# Fitting a minibinder to the loops and helix of LURP-one-related 4

This site on Protein LURP-one-related 4, from Arabidopsis thaliana, posed a mixed chemical problem. An oily loop lay among lysines and arginines, while a helical stretch set its hydrophobic side chains among glutamates. A 93-residue helical minibinder had to cover both nonpolar surfaces and accommodate their differently charged borders.

Target sequence: MARVFPQAAISSPYMSTERETFTVWMKSLVYQTNGLTVYNSNGEITYRVENYDKCSNEVHIMDLHGNILFTIRKKKLWLFGSWYVYRECGSFTSTEEVKPCARIKRSSIRDGDWEVRDETNEVFWILRFDPKFAFQIIDIHGNIIAQVKPKQSSNGITLGEDVLTLEVKPRVDHSLVVTLVTVYGLIKGIDGEVKQLRDFEEEEVAVGDEIAIEI

Starting binder: SEEEKVELDLYVILYNLRKYPEDFRKQFLQILADIAKNGEPVDDAFRRAQDLFEKFGYEVDEDDLERLYKFLEQLSRYSKTDPRYYRIIKRFQ

Folding the sequences together gives this model.
């Protein structure tokens, strides 16, 4: 199921009948604070993302009014960097287990890809990374669902690393897309820290502490 | 390449292990070390990892278990001819 959700999705305020362009200011890529802000083509704030609970590593995606639409969480056993996305509904049932609407895990097939899987563990979208902030969400057939790239002036000059253009295909839930853009920011932050960890280890080997011994 | 992927997966795991209780981290690293240095059979190491998850109350779905098994198998395979993986693991012990 590539898009979709619930019984109300047909007239959802989070879908456009036309391709829609947003501007994303991505604080998590530039500042130590968590978050991003999303503006529509009229310059109006449409979504905000803040991390209110640093200890649990939860990230909340909110609308203009501060209503939480999605929560991103790490799995309890988070060895491979998997993420769970939960849709927040107005209806609450305290007796039922809350299930993620999406699971994001690193692809074993292609480096730089992350799989977006539904409740039945089936892949329905792929997050594809590029070394230059080019980020795409594609379906299993290769069609572009959404694309993020550095925002450029009318002359094609990049405005800054933390300001991005987000384009979303018609009739795609752009609140879910913004949530996945947020996951992208988290992944980039972690990939940078992992790279630092590798670079530090390589530096110590190059200093020549010990010669590796074959076994 | 597969070798680069195994090394990347190892660093991702090592990075993430820093966020776990010291007792869990030490035991999981020892499982990795036993594969990489001592040639422990992958099936035995996998069972030890599952027992460790249960001991600490960590739930693991089948996809994570399959991914873990594949990683242990690749770690075992490439460690036979390359001591780099054990050296990396040891630095985190």
């Amino acid at each position: 199921m590539a898009r979709v959700f619930p019984q109300a999705a047909i007239s959802s305020p989070y879908m456009s009948t036309e391709r829609e362009t947003f501007t994303v200011w991505m604080k998590s890529l530039v500042y130590q604070t968590n978050g991003l802000t999303v503006y529509n083509s009229n310059g109006e704030i449409t979504y905000r993302v803040e991390n209110y609970d640093k200890c649990s590593n939860e990230v909340h995606i909110m609308d203009l009014h501060g209503n939480i639409l999605f929560t991103i969480r790490k799995k309890k056993l988070w060895l491979f960097g998997s993420w769970y996305v939960y849709r927040e509904c107005g209806s609450f049932t305290s007796t039922e287990e809350v299930k993620p609407c999406a699971r994001i895990k690193r692809s074993s097939i292609r480096d730089g890809d992350w799989e977006v899987r539904d409740e039945t563990n089936e892949v329905f979208w792929i997050l594809r990374f590029d070394p230059k902030f080019a980020f795409q969400i594609i379906d299993i057939h290769g069609n572009i669902i959404a694309q993020v790239k550095p925002k450029q002036s009318s002359n094609g000059i990049t405005l800054g690393e933390d300001v991005l253009t987000l384009e979303v295909k018609p009739r795609v839930d752009h609140s879910l897309v913004v949530t996945l853009v947020t996951v992208y920011g988290l992944i980039k932050g972690i990939d940078g820290e992992v790279k630092q960890l590798r670079d530090f280890e390589e530096e110590e080997v190059a200093v020549g502490d010990e010669i590796a011994i074959e076994i | 390449s597969e070798e680069e992927k195994v090394e990347l997966d190892l660093y991702v795991i090592l990075y993430n292990l820093r966020k776990y209780p010291e007792d869990f981290r030490k035991q999981f690293l020892q499982i990795l070390a036993d594969i990489a240095k001592n040639g422990e059979p992958v099936d035995d190491a996998f069972r030890r990892a599952q027992d460790l998850f249960e001991k600490f109350g960590y739930e693991v779905d089948e996809d994570d278990l399959e991914r873990l098994y594949k990683f242990l198998e690749q770690l075992s395979r490439y460690s036979k001819t390359d001591p780099r993986y054990y050296r990396i693991i040891k630095r985190f012990q």

All structures were modelled, and every verdict on binding was a prediction drawn from those models, with nothing measured. Each design was compared with the parent sequence, the best one found up to that point.

## Helix 1 and its hydrophobic partners

The first design combined Tyr11Glu, Tyr15Gly and Phe53Leu, and came out far behind in the prediction. Both tyrosines, on binder helix 1, had covered the target helix: Tyr11 lay against target Leu197, Arg198 and Glu201, while Tyr15 met target Ile190, Val194 and Leu197 and hydrogen-bonded to Glu193. Binder Phe53, on helix 3, had touched target Leu77 and Leu79. The variant could not be placed reliably, plausibly because so much aromatic surface was gone.

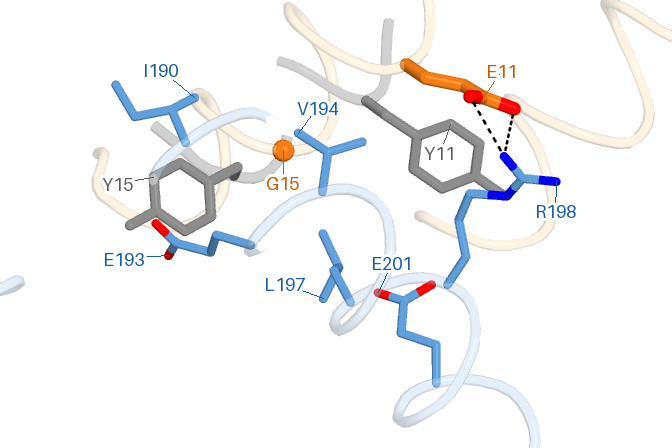
Tyr11Glu and Tyr15Gly beside target Glu193, Val194, Leu197 and Arg198, with old side chains gray, new ones orange and target residues blue. The close-ups each come from a single predicted structure, whose polar contacts are dashed; the discussion ignores those that don't recur across predictions.

With Val12Asn, Tyr15Trp and Asp64Leu, predicted affinity was far lower. Binder Val12 had rested on target Phe80, and Asp64, on binder helix 4, had paired with target Lys75. No dependable binding geometry emerged. Added polarity at a greasy contact, a bulkier ring lacking tyrosine's hydroxyl and a lost charge were all possible causes.

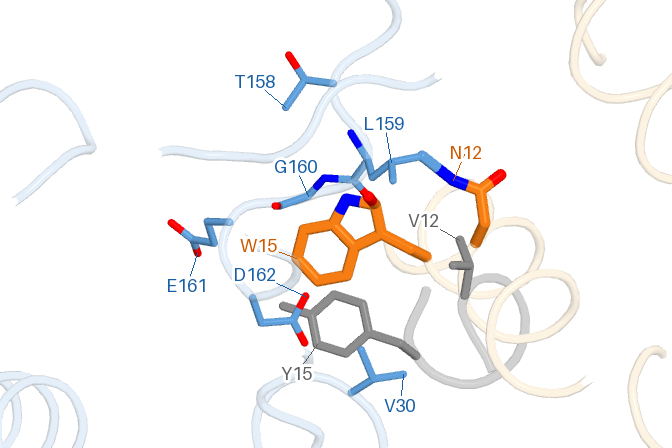
Tyr15Trp and Val12Asn, with the old binder overlaid on the new pose, near target Val30 and Thr158 to Asp162.

## Aromatic contacts and their polar borders

Glu7Lys, Arg67Met and Phe92Tyr left predicted binding about the same. Binder position 7 lost its salt bridge to target Arg198. Binder Met67 stayed on target Phe80, shedding both a backbone hydrogen bond to target Arg106 and a positive charge beside it. On binder helix 5, Tyr92 added a hydrogen bond to target Glu201. Gains and losses may have cancelled.

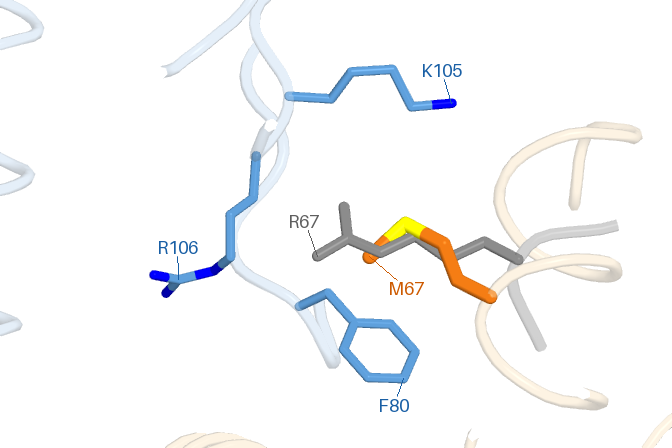
Arg67Met beside target Phe80, Lys105 and Arg106.

A design carrying Tyr11Phe, Tyr20Asn and Arg47Lys was a better predicted binder and became the parent sequence. Binder Phe11 kept tyrosine's partners, so that packing needed no hydroxyl. Asn20, in a binder loop, gave up hydrogen bonds to the backbone of target Lys76 and Trp78, and binder position 47 made no lasting contact either way. These contacts did not readily explain the gain.

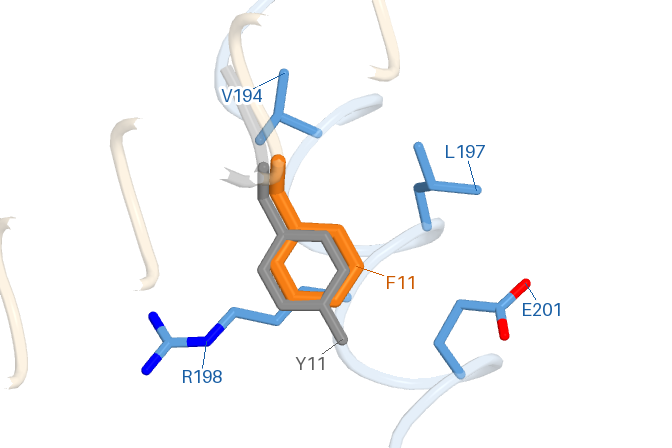
Tyr11Phe against target Val194, Leu197, Arg198 and Glu201.

Leu8Asn, Ala49His and Asp64Glu came out level in the prediction and were not kept. Binder position 8 left target Arg106, and binder position 49 remained off the interface. Binder Glu64 paired with target Lys75, whereas aspartate had met target Lys105 and Phe80 in the parent sequence, apparently an even exchange.

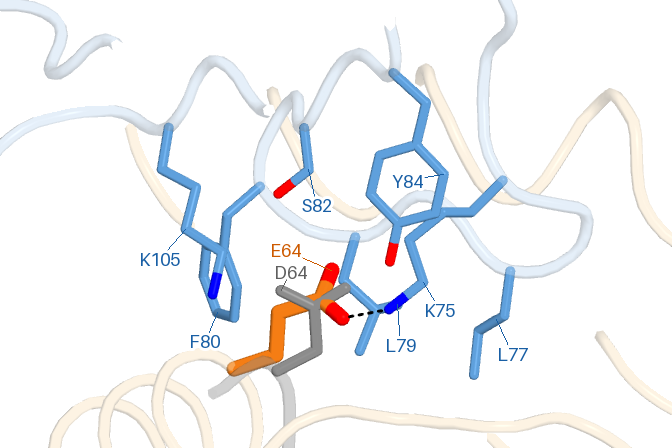
Asp64Glu among target Lys75, Phe80 and Lys105.

Next came Asn20Leu, Lys90Arg and Phe92Arg, probably a poorer predicted binder. Binder Leu20 only grazed the target loop, and binder position 90 had no stable partner. Binder Arg92 formed a salt bridge with target Glu201, which may not have repaid the lost ring contact with target Leu197.

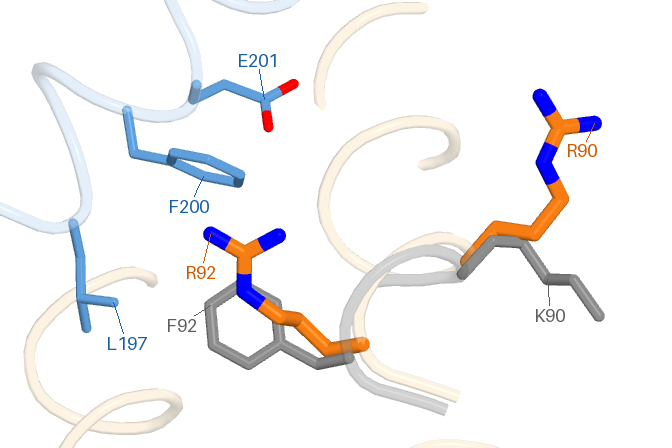
Phe92Arg and Lys90Arg, with target Leu197, Phe200 and Glu201.

For Leu8Asn, Phe11Tyr and Arg67Phe, predicted affinity was probably lower. Binder Asn8 again left target Arg106, while binder Phe67 lay against target Phe80 and Ser108. The restored tyrosine kept the same neighbours. Together with the earlier gain, this hinted at a preference for Phe11, though neither comparison isolated it.

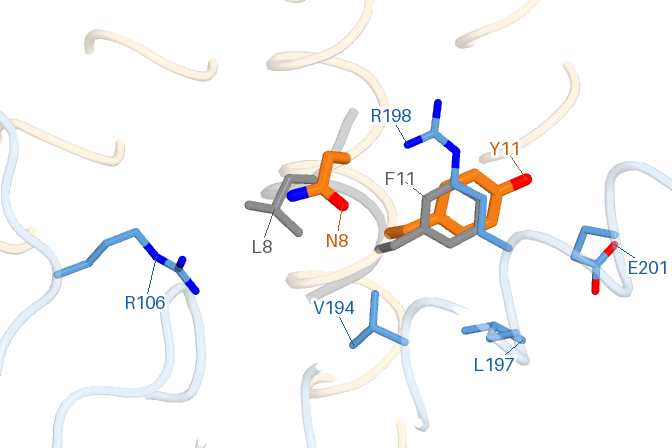
Phe11Tyr and Leu8Asn, with target Arg106, Val194, Leu197 and Arg198.

## Along the target helix

Lys19Trp, Phe53Trp and Arg91Lys made little difference to predicted affinity. Binder Trp19 removed a positive charge near target Lys74 and touched target Asn57, and binder Trp53 reached target Leu79 as well as Leu77. Binder Lys91 preserved salt bridges to target Glu201 and Glu204 and added Asp209, suggesting that either cation suited this acidic patch.

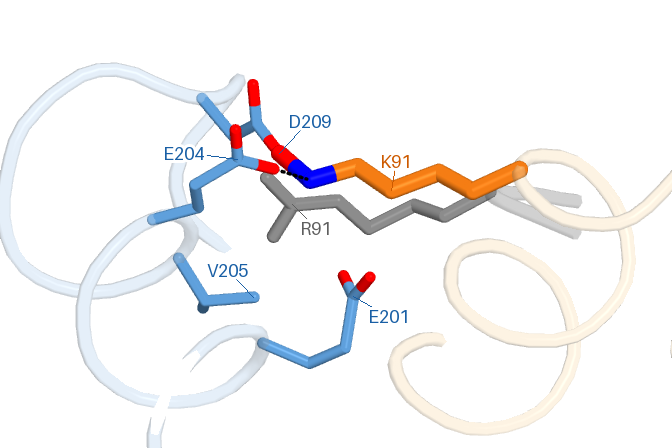
Arg91Lys facing target Glu201, Glu204 and Asp209.

The design with Lys5Phe, Tyr15Asn and Arg67Phe was predicted to bind worse. Binder Asn15 still hydrogen-bonded to target Glu193 but no longer reached Ile190, so the ring may have supplied packing that a small amide could not. Binder Phe5 traded a hydrogen bond to the backbone of target Ser108 for contact with Asp111, and binder Phe67 stayed on target Phe80. Either could have shared the blame.

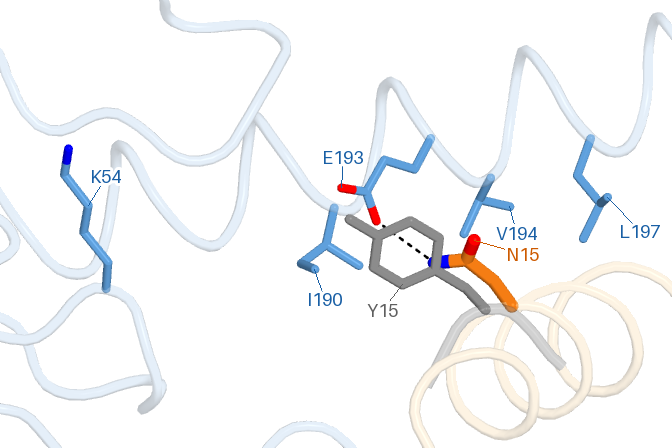
Tyr15Asn beside target Ile190, Glu193 and Val194.

Glu7Phe, Phe11Leu and Arg91His gave a much poorer predicted binder. Binder Phe7 lost the salt bridge to target Arg198, and binder Leu11 touched target Val194 but no longer Glu201. Binder His91, likely uncharged, hydrogen-bonded to target Asp209 in place of the bridges to Glu201 and Glu204. Weakening several holds on one helix was a plausible cause.

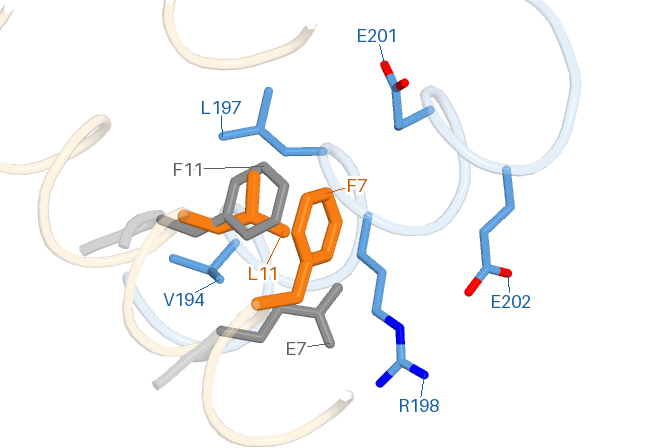
Phe11Leu and Glu7Phe against target Val194, Leu197, Arg198 and Glu201.

## Helix 4 and the basic rim of the loop

Glu7Lys, Leu8Asn and Asp64Glu together came out ahead in the prediction, and all were carried forward. Binder Glu64 bridged target Lys75 and Lys105 and leaned on Trp78, while binder Asn8 only brushed target Arg198. Binder Lys7 removed a negative charge near target Glu202. It sat beside the positive target Arg198, but binder Glu4 took over that salt bridge.

Without Glu7Lys, the other two substitutions had been neutral on the same parent sequence, so the lysine made the difference here. Its earlier appearance in a neutral design suggested that the benefit depended on context.

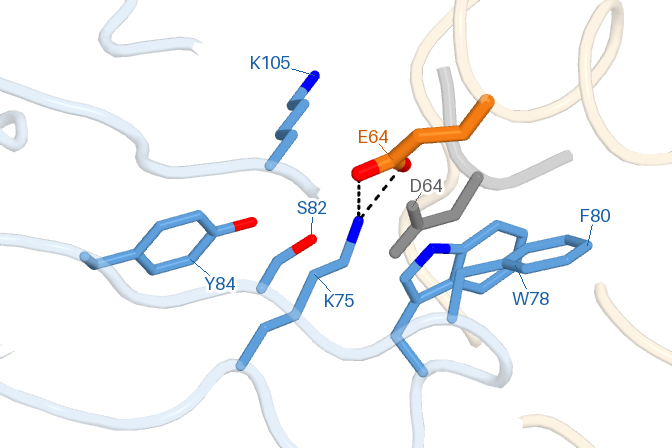
Asp64Glu among target Lys75, Trp78 and Lys105.

Predicted binding held steady with Lys5Asn, Asp63Gln and Arg87Leu. Binder position 5 lost its salt bridge to target Asp111, position 63 its bridges to target Lys105 and Arg117, and position 87 its bridge to target Asp209. The binder shifted, with its Gln63 hydrogen-bonding to target Ser108 and Arg117 and its Leu87 remaining on target Val205. Those charge pairs therefore seemed replaceable.

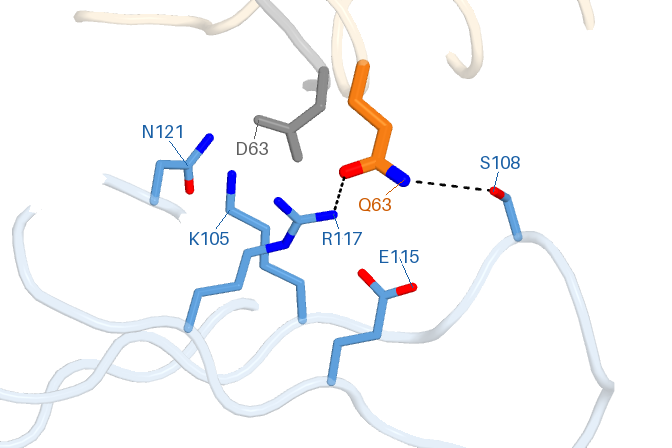
Asp63Gln near target Lys105, Ser108 and Arg117.

Lys7Ile, Ala49Phe and Arg67Met roughly tied in the prediction, leaving the parent sequence in place. Binder Ile7 still touched target Arg198, and binder Phe49 found no target partner. Binder Met67 retained target Phe80 but lost backbone hydrogen bonds to target Arg106 and Ser107, perhaps offsetting the relief from charge repulsion.

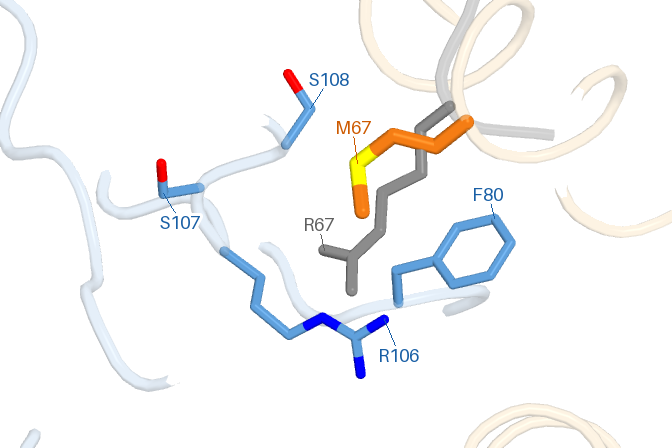
Arg67Met beside target Phe80, Arg106, Ser107 and Ser108.

With Asn20Leu, Arg67Glu and Phe92Arg, predicted affinity was higher, and the substitutions were kept. Binder Glu67 lay against target Trp78 and Phe80 and formed a salt bridge with Arg106, turning repulsion into attraction. Binder Leu20 made only glancing contact with the target loop, and binder Arg92 again exchanged packing for a bridge to target Glu201. Those two had appeared in a probable predicted loss, which pointed toward Glu67, although the parent sequence differed and Lys90Arg was now absent.

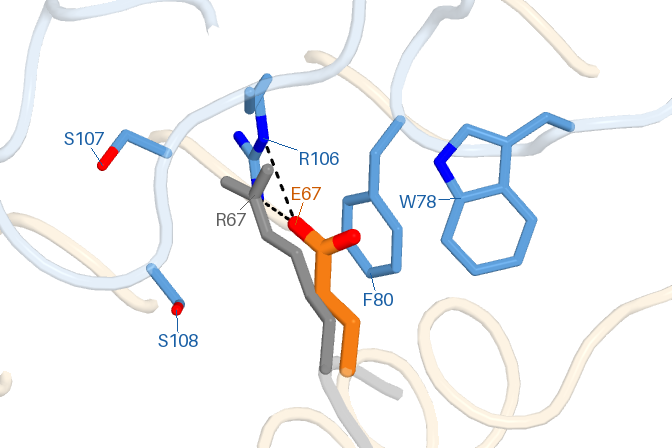
Arg67Glu beside target Trp78, Phe80 and Arg106.

## The whole interface

This last design was the best overall and was predicted to bind far better than the start. It carried Glu7Lys, Leu8Asn, Tyr11Phe, Tyr20Leu, Arg47Lys, Asp64Glu, Arg67Glu and Phe92Arg.

Final binder: SEEEKVKNDLFVILYNLRKLPEDFRKQFLQILADIAKNGEPVDDAFKRAQDLFEKFGYEVDEDELEELYKFLEQLSRYSKTDPRYYRIIKRRQ

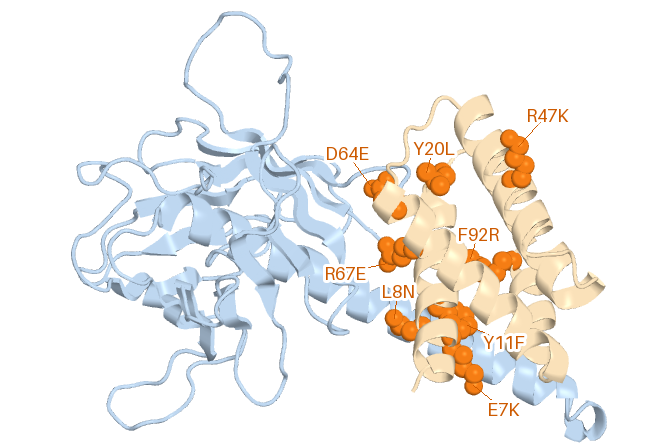
The final complex, with the target pale blue, the binder pale orange and side chains that differ from the start as orange spheres.

The predictions favored aromatic rings against the target helix, with Phe at binder position 11 and Tyr at 15. Nonpolar binder residues, including Val12, Ile13, Phe28 and Phe53, covered target Leu77, Leu79 and Phe80. Around this core, the predictions favored complementary charges: glutamates at binder positions 64 and 67 facing target Lys75 and Arg106, and Arg or Lys at binder position 91 facing target Glu201. Binder position 7 accepted Lys or Ile in the later designs.

Because substitutions came in groups, the warnings were less certain for any single residue. The predictions disfavored designs that removed the ring at binder position 11, replaced Tyr15, made position 12 polar, put Phe at 67, or stripped the charge from 64 or 91.